Editing an antibody Fv against archaeal photosystem reaction center subunit H

The target is an archaeal protein annotated as photosystem reaction center subunit H, and the sequence may cover just one domain of it.

Target sequence: MIKMLDEISRFSNMQVYTNQGVQLGTVENVVLDVTNSKVDALYISGTNPILVEDSVNLNVPYRWIQAVGDIIILKYFPGKVALKKETEEKVEEE

Starting Fv: VH: EVKLVESGGGLGQPGGSLRLSCATSGFTFDYGMNNWARQPPGKALEWLGFIDGYMYITTTEYSASVKGRFTISRDNSQGILYLQMNTLRAEDSATYYCARYDDVGMDYWGQGTSVTVSS VL: DVLMTQTPLSLPVSLGDQASISCRFSQSQSNNVLNNSLEWYLQKSGQSPKLLIYKTSNLASGVPDRFSGSGSGTDFTLKISRVEAEDLGVYYCFQDYNPPFTFGGGTKLEIK

In silico complex, binder last:
């Protein structure tokens, strides 16, 4: 049983692109689901401010990945990530 | 146990609105892609759209047939998925299903709720 | 949009026959690999759809091994080695490679 570490280190520093060809950022780390022994997400840094408000780092779930080659291509991504939308929910707080 | 139950179907008027609900349980609602599909009587299944979320990020996608008229949303605290159907048309008459996509496909489906739009 | 064309539309069989259902991806894009995003569903009369096969060839939980899936590129096939009464219904292929996602038009498996 070999090559597991090679696949994780292979993701490091890979560039990530949207399905529209816009650079999203670079893989900094891999998030694992230890309970189910699978990759849960890729942690992306150096994010493009056109796509991500304030260029904050973000996780992209593995199911959004369309292709992995020399670069990573996503199946879909929001037009712009805005981090405050969920704080104005209609449900009573506390 | 993963469970999905649709409700809110019934009779609608052309140009009117209906809101369908899908009550979910047995999984962490914030993880996974939640889909709507429909099936007119005697016809093929049609995918309508999804809402997909991970942590703070939410995205939606829609089929061309409903884009601009239907909106998918969710209430994370109650575990409810919604389909807001505006500008109803006769061709929107169908059984509507919610389905959860888990890593392998849409492996959990509700029983469906019937919508009839009278002419 | 990706168009999924299923053939045949209706497949009359006798119990115990082999059955073969085709799904063709008609997009002429530079991308021609749907293998990780091609699924098959069965909908029995009066029931919700049920996932049978994912990623072209993997059987979903509880699906008997008389079902198999194959294909690559733009052409995919579902086979049933010996049709049983519980296999009757409408079969759909589905792609989740690019939004908008699409079902094929369906193939009704029915008794002669």
């Amino acid at each position: 049983m070999i090559k597991m570490l090679d696949e994780i280190s292979r993701f490091s520093n890979m560039q990530v692109y949207t399905n529209q060809g816009v650079q999203l950022g670079t893989v900094e780390n891999v998030v694992l689901d230890v309970t189910n022994s699978k990759v849960d997400a890729l942690y992306i840094s150096g994010t493009n401010p056109i796509l991500v408000e304030d260029s904050v780092n973000l996780n992209v779930p593995y199911r959004w990945i369309q292709a992995v080659g020399d670069i990573i291509i996503l199946k879909y991504f929001p037009g712009k990530v805005a981090l405050k939308k969920e704080t104005e929910e209609k449900v009573e707080e506390e | 146990e993963v469970k999905l139950v649709e409700s809110g179907g019934g009779l609608g008027q052309p140009g009117g609105s209906l809101r369908l609900s899908c009550a979910t349980s047995g999984f962490t609602f914030d993880y996974g892609m939640n889909n709507w599909a429909r099936q007119p009587p005697g016809k093929a299944l049609e995918w309508l759209g999804f809402i997909d979320g991970y942590m703070y990020i939410t995205t939606t996608e829609y089929s061309a047939s409903v884009k601009g008229r239907f909106t998918i949303s969710r209430d994370n605290s109650q575990g409810i998925l919604y389909l807001q159907m505006n500008t109803l048309r006769a061709e929107d008459s169908a059984t509507y299903y919610c389905a959860r996509y888990d890593d392998v496909g849409m492996d959990y489906w509700g029983q469906g709720t019937s919508v009839t739009v009278s002419s | 949009d990706v168009l999924m064309t299923q053939t045949p539309l209706s497949l009359p069989v006798s119990l115990g026959d082999q059955a073969s259902i085709s799904c063709r991806f008609s997009q002429s894009q530079s991308n021609n690999v749907l293998n990780n995003s091609l699924e098959w569903y069965l909908q029995k009369s009066g029931q919700s759809p049920k996932l049978l096969i994912y990623k072209t060839s993997n059987l979903a939980s509880g699906v008997p091994d008389r079902f198999s899936g194959s294909g690559s590129g733009t052409d995919f096939t579902l086979k049933i080695s010996r049709v049983e009464a519980e296999d009757l219904g409408v079969y759909y292929c589905f792609q989740d490679y690019n939004p908008p996602f699409t079902f094929g038009g369906g193939t009704k498996l029915e008794i002669k």

The site spans strand residues Lys38, Asp40, Ala41, Leu58, Asn59, Pro61 and Gln66, helical Arg63, Trp64 and Leu83, and loop residues Asn19, Lys75 to Pro78 and Val81. Target residues carry no prefix, while H: and L: mark the binder's heavy and light chains, each numbered sequentially. Every structure and binding outcome here comes from computation, not from experiment.

Round 1. H:aspartate 52 to lysine, H:tyrosine 54 to tryptophan and H:aspartate 103 to threonine vs. the starting lead: predicted far weaker. No reliable pose emerges. In CDR-H2, H:Asp52 forms a salt bridge with Arg63 and hydrogen-bonds to Trp64 and Tyr76, while H:Tyr54 bonds to Asp40 and covers Ala41, Asn59 and Pro61. H:Asp103 in CDR-H3 pairs with Lys38. Removing both acids and putting lysine near Arg63 probably spoils the charge match.

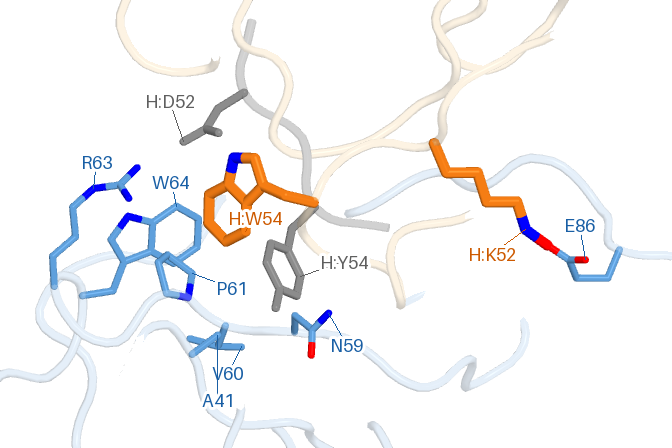
H:Tyr54 to tryptophan and H:Asp52 to lysine near Pro61, Arg63 and Trp64, with old side chains gray, new ones orange and target residues blue. Only one of the repeated predictions is pictured each time, with dashes for its possible hydrogen bonds; the text counts only contacts that most of the models share.

Round 2. Bottom line on H:phenylalanine 50 to tyrosine, H:aspartate 52 to glutamine and L:asparagine 98 to methionine: much poorer predicted binding. The model cannot place this binder confidently. In the lead, H:Phe50 rests against Tyr76 and L:Asn98 hydrogen-bonds to Gln66. Glutamine lacks the charge to pair with Arg63, and methionine is a poor hydrogen-bond partner, so either may contribute.

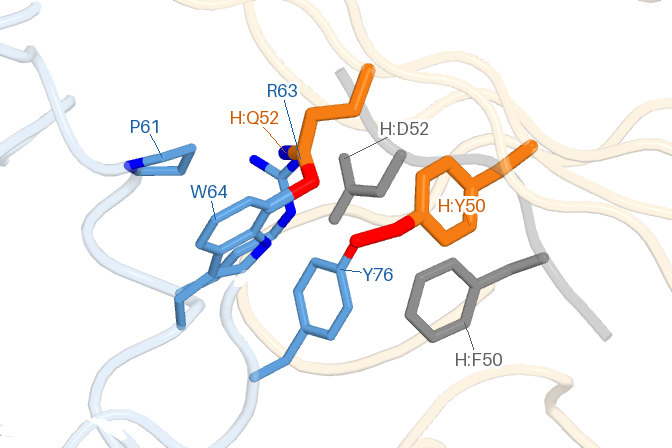
H:Asp52 to glutamine and H:Phe50 to tyrosine, with Arg63, Trp64 and Tyr76.

Round 3. According to the prediction, H:phenylalanine 50 to threonine, H:tyrosine 54 to lysine and L:aspartate 96 to tyrosine make the binder far worse at holding the target. The pose is unresolved. The edits remove the rings lying against Tyr76 and Pro61, plus the CDR-L3 acid paired with Lys75, and their costs cannot be separated.

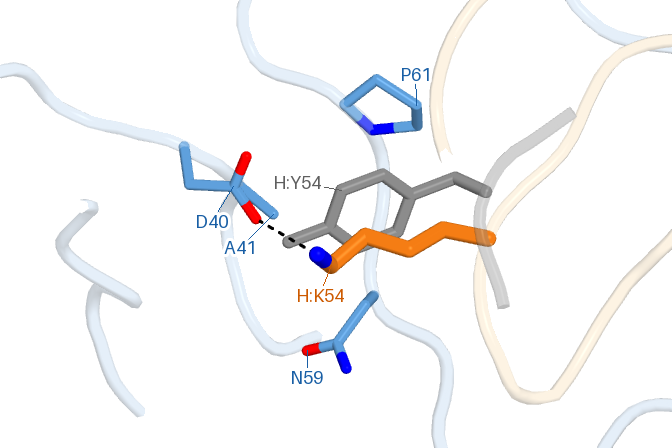
H:Tyr54 to lysine, with Asp40, Ala41, Asn59 and Pro61.

Round 4. With H:tyrosine 56 to glycine, predicted binding improves. This CDR-H2 position only grazes Leu83 before and after, so contacts do not explain the gain. Glycine may let the loop turn more comfortably. This design becomes the current lead.

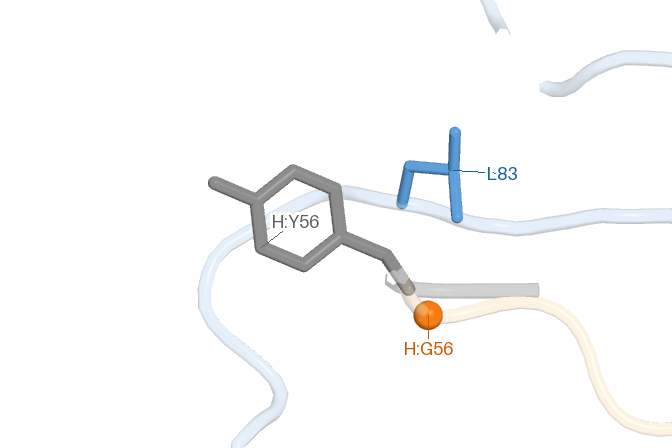
H:Tyr56 to glycine, beside Leu83.

Round 5. H:methionine 55 to glutamine, L:asparagine 36 to tyrosine and L:serine 37 to aspartate vs. the current lead: predicted about equivalent. Where methionine brushes Asn59, H:Gln55 lies against it and hydrogen-bonds. L:Asp37 in CDR-L1 gains a salt bridge to Lys75, but L:Asp96 loses its own, so the lysine simply trades partners. L:Tyr36 finds no lasting contact. The edits are not kept.

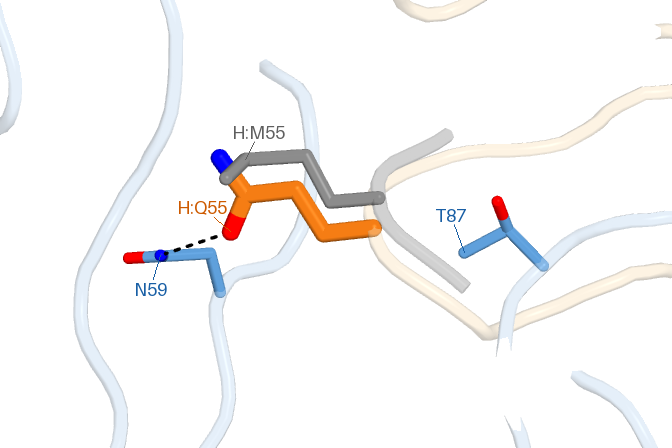
H:Met55 to glutamine, with Asn59 and Thr87.

Round 6. Bottom line on H:glycine 53 to alanine, H:tyrosine 54 to arginine and L:lysine 55 to isoleucine: much poorer predicted binding. No dependable complex forms in the model. The H:Gly53 backbone bonds to Arg63 in the lead, and a methyl group might disturb that geometry. Arginine puts a charge on the largely nonpolar Ala41 and Pro61 patch. L:Lys55 has no stable contact to lose.

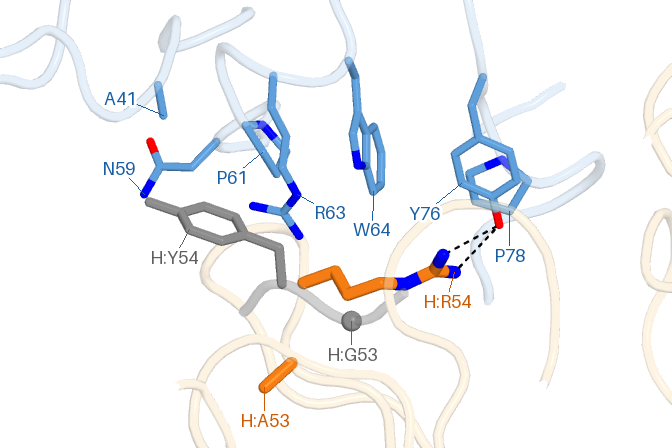
H:Tyr54 to arginine and H:Gly53 to alanine, with Ala41, Pro61 and Arg63.

Round 7. According to the prediction, H:tyrosine 54 to proline, L:valine 33 to leucine and L:asparagine 98 to histidine make the binder worse at holding the target. Proline keeps Pro61 but gives up Asp40, Ala41 and Asn59. H:Gly53 loses its bond to Arg63, and H:Ile57 leaves Pro78. Gains such as L:Leu33 against Ala67 and L:His98 bonding to Gln66 apparently fail to repay the loosened CDR-H2.

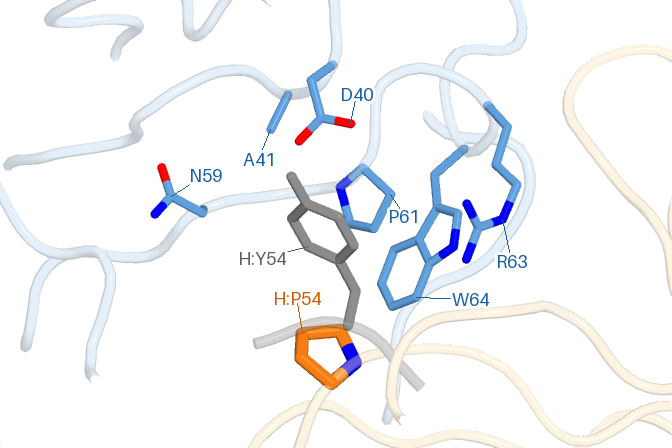
H:Tyr54 to proline, with Asp40, Ala41, Asn59 and Pro61.

Round 8. With H:isoleucine 57 to glutamine, L:asparagine 36 to aspartate and L:lysine 55 to aspartate, predicted binding weakens sharply. H:Ile57 nestles among Leu58, Trp64, Pro78 and Val81. Glutamine keeps only Leu58 of these, adding Leu83 and a bond to the Asn59 backbone, and the binder shifts. Neither new aspartate engages the target, so a polar group in this greasy pocket is the likeliest cause.

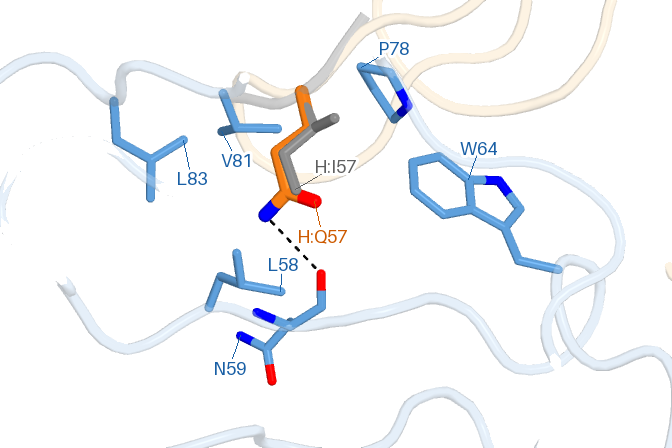
H:Ile57 to glutamine, with Leu58, Asn59, Trp64, Pro78, Val81 and Leu83.

Round 9. H:aspartate 52 to asparagine, H:tyrosine 54 to tryptophan and H:threonine 58 to isoleucine vs. the current lead: predicted far weaker. The placement is too uncertain to read. Asparagine keeps aspartate's size without its charge, again suggesting that the Arg63 salt bridge matters, though tryptophan may also be too bulky. H:Thr58 only skims Pro78 in the lead.

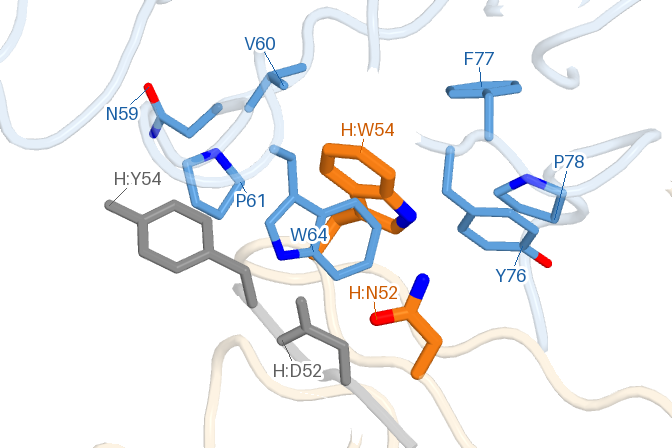
H:Tyr54 to tryptophan and H:Asp52 to asparagine, with Pro61, Trp64 and Tyr76.

Round 10. Bottom line on H:tyrosine 54 to histidine, H:isoleucine 57 to serine and L:asparagine 58 to glutamine: much poorer predicted binding. No trustworthy pose results. Both heavy-chain edits put smaller, more polar groups on hydrophobic surfaces, which plausibly undermines the packing. L:Asn58 touches Met1 in the lead, and its share is unknown.

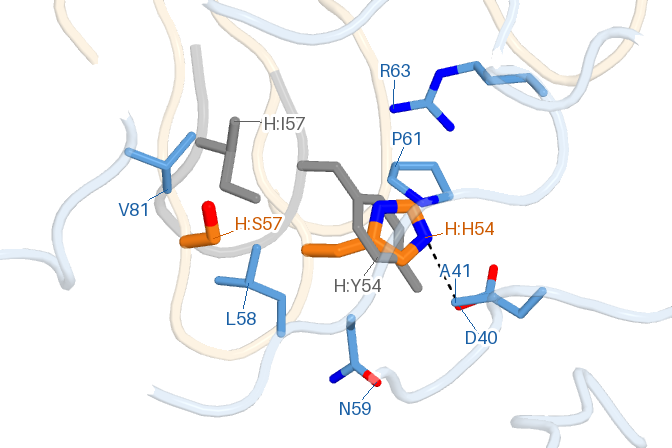
H:Tyr54 to histidine and H:Ile57 to serine, with Ala41, Leu58, Pro61 and Val81.

Round 11. According to the prediction, H:phenylalanine 29 to valine, H:methionine 55 to glutamine and L:serine 37 to aspartate make the binder better at holding the target. The Asn59 bond and the Lys75 partner swap recur from round 5, and H:Met33 now meets Tyr76. H:Val29 stays off the target, but may help indirectly by resettling CDR-H1. The absence of L:Tyr36 could matter too. All three edits enter the current lead.

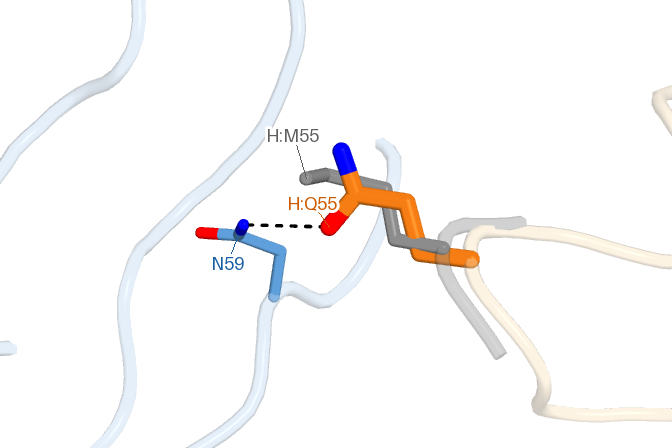
H:Met55 to glutamine, beside Asn59.

Round 12. With L:proline 99 to tryptophan, predicted binding weakens. This CDR-L3 proline sits against Lys75 and Tyr76, whereas tryptophan merely brushes Lys75. H:Met33 also loses Tyr76. The large ring probably cannot fit this space.

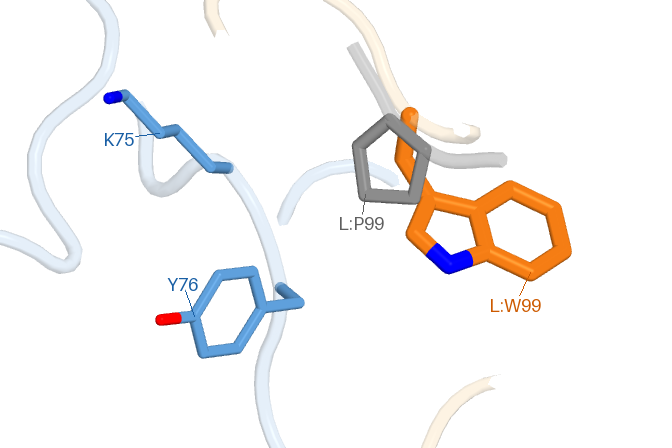
L:Pro99 to tryptophan, with Lys75 and Tyr76.

Round 13. H:tyrosine 54 to phenylalanine, L:valine 33 to alanine and L:proline 99 to valine vs. the current lead: predicted stronger. Phenylalanine gives up the Asp40 bond, keeps Ala41, Asn59 and Pro61, and adds Trp64. L:Val99 releases Lys75 but stays against Tyr76, consistent with a compact side chain fitting there. L:Ala33 makes no lasting contact. No edit earns sole credit, and all three carry forward.

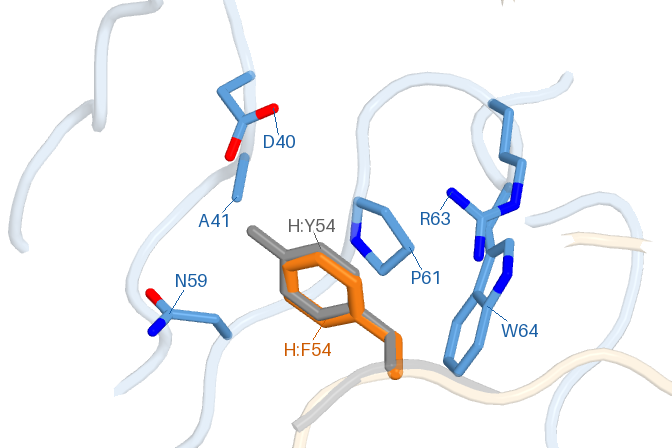
H:Tyr54 to phenylalanine, with Asp40, Ala41, Asn59, Pro61 and Trp64.

Round 14. Bottom line on H:phenylalanine 50 to methionine, H:aspartate 52 to glutamate and H:phenylalanine 54 to valine: much poorer predicted binding. Methionine still touches Tyr76. Glutamate keeps Arg63 and Trp64 but loses Tyr76, and valine reaches only Pro61. The binder moves, breaking backbone bonds from H:Gly53 to Arg63 and L:Tyr97 to Gln66. Keeping the salt bridge is not enough, so shape probably matters too.

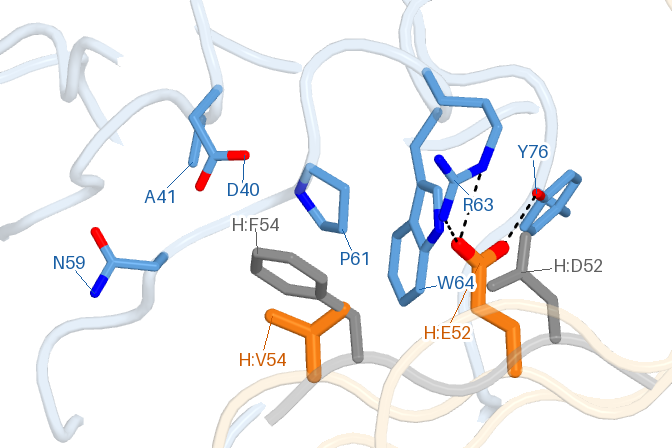
H:Asp52 to glutamate and H:Phe54 to valine, with Pro61, Arg63, Trp64 and Tyr76.

Round 15. According to the prediction, L:leucine 34 to valine leaves the binder about as good at holding the target. Leucine has no stable contact, while valine meets Ile65, Ala67 and Val68 and pairs backbone to backbone with Gln66. L:Asn32 also reaches Val68. Why this added CDR-L1 surface brings no gain is unclear. The current lead stands.

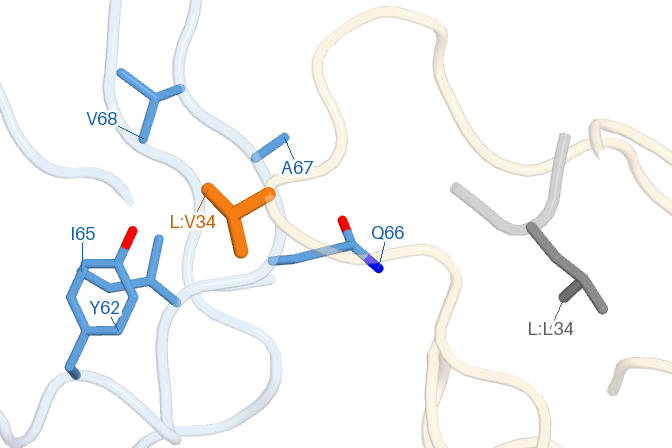
L:Leu34 to valine near Ile65, Gln66, Ala67 and Val68, with the old binder laid onto the new pose.

Round 16. With H:valine 104 to asparagine, H:methionine 106 to leucine and L:leucine 34 to valine, predicted binding holds roughly steady. Neither CDR-H3 position engages the target before or after. L:Val34 repeats its contacts and extends to Tyr62, while H:Phe54 loses Trp64, possibly an offsetting change. Nothing is kept.

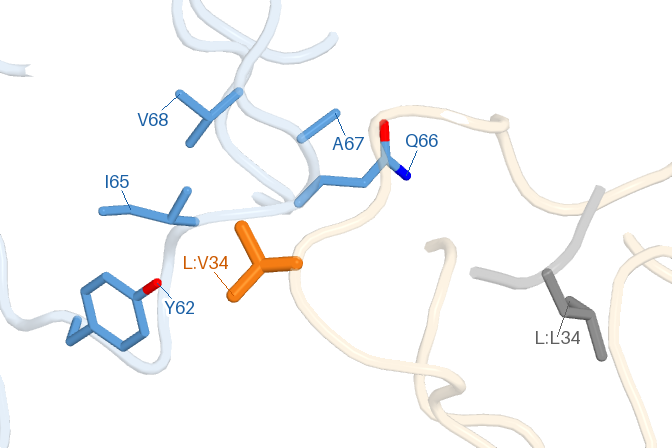
L:Leu34 to valine near Tyr62, Ile65, Gln66 and Val68, with the old binder superposed on the new pose.

Round 17. H:threonine 28 to proline, H:methionine 33 to leucine and H:phenylalanine 54 to tyrosine vs. the current lead: predicted about equivalent. Tyrosine regains Asp40 and loses Trp64, leucine only grazes Tyr76 and Arg63, and H:Pro28 stays clear of the target. Either ring seems acceptable at H:54. The current lead is unchanged.

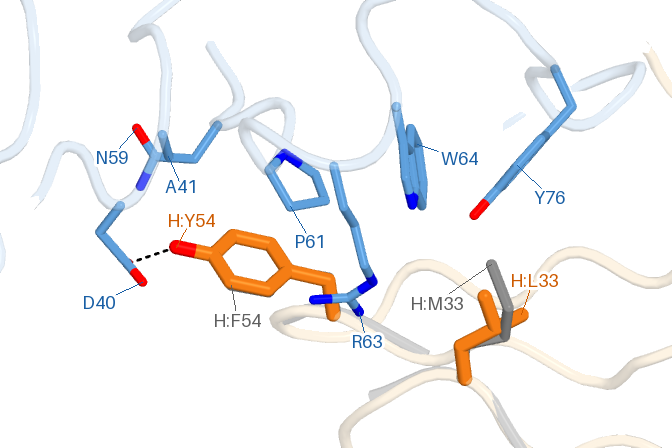
H:Phe54 to tyrosine and H:Met33 to leucine, with Asp40, Arg63, Trp64 and Tyr76.

The best design is the round 13 lead, carrying H:Val29, H:Phe54, H:Gln55, H:Gly56, L:Ala33, L:Asp37 and L:Val99. It is predicted to bind far better than the start, with a confidently modelled interface.

Final Fv: VH: EVKLVESGGGLGQPGGSLRLSCATSGFTVDYGMNNWARQPPGKALEWLGFIDGFQGITTTEYSASVKGRFTISRDNSQGILYLQMNTLRAEDSATYYCARYDDVGMDYWGQGTSVTVSS VL: DVLMTQTPLSLPVSLGDQASISCRFSQSQSNNALNNDLEWYLQKSGQSPKLLIYKTSNLASGVPDRFSGSGSGTDFTLKISRVEAEDLGVYYCFQDYNVPFTFGGGTKLEIK

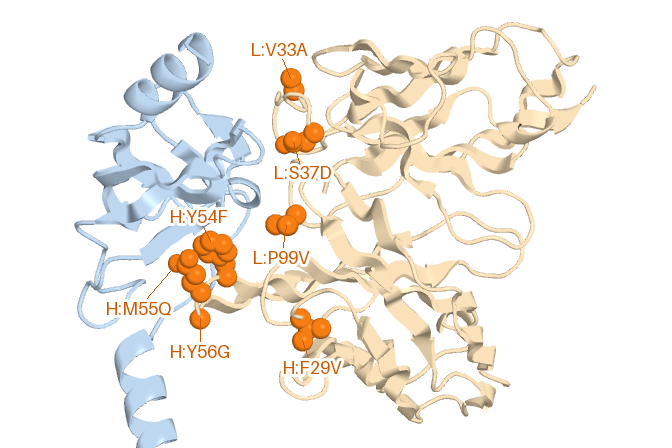
The whole final complex, with the target pale blue, the binder pale orange and side chains that differ from the start as orange spheres.

The predictions favor an interface centered on CDR-H2: a short acid at H:52 for Arg63, Trp64 and Tyr76, phenylalanine or tyrosine at H:54 over Ala41, Asn59 and Pro61, and a branched hydrophobe at H:57 among Leu58, Trp64, Pro78 and Val81. These preferences are inferred from combined edits. Glycine is favored at H:56, and the best design also has glycine at H:53 and glutamine at H:55 for Asn59.

Around that core, the favored design surrounds Tyr76 with H:Met33, H:Phe50 and a compact nonpolar residue at L:99. Aspartates at H:103 and L:37 meet Lys38 and Lys75, and L:Tyr97 and L:Asn98 bond to Gln66. The predictions argue against neutralizing, reversing or lengthening H:Asp52, putting basic or small residues at H:54, making H:57 polar, or placing tryptophan at L:99. Extra CDR-L1 contact near Val68 brings no predicted benefit by itself.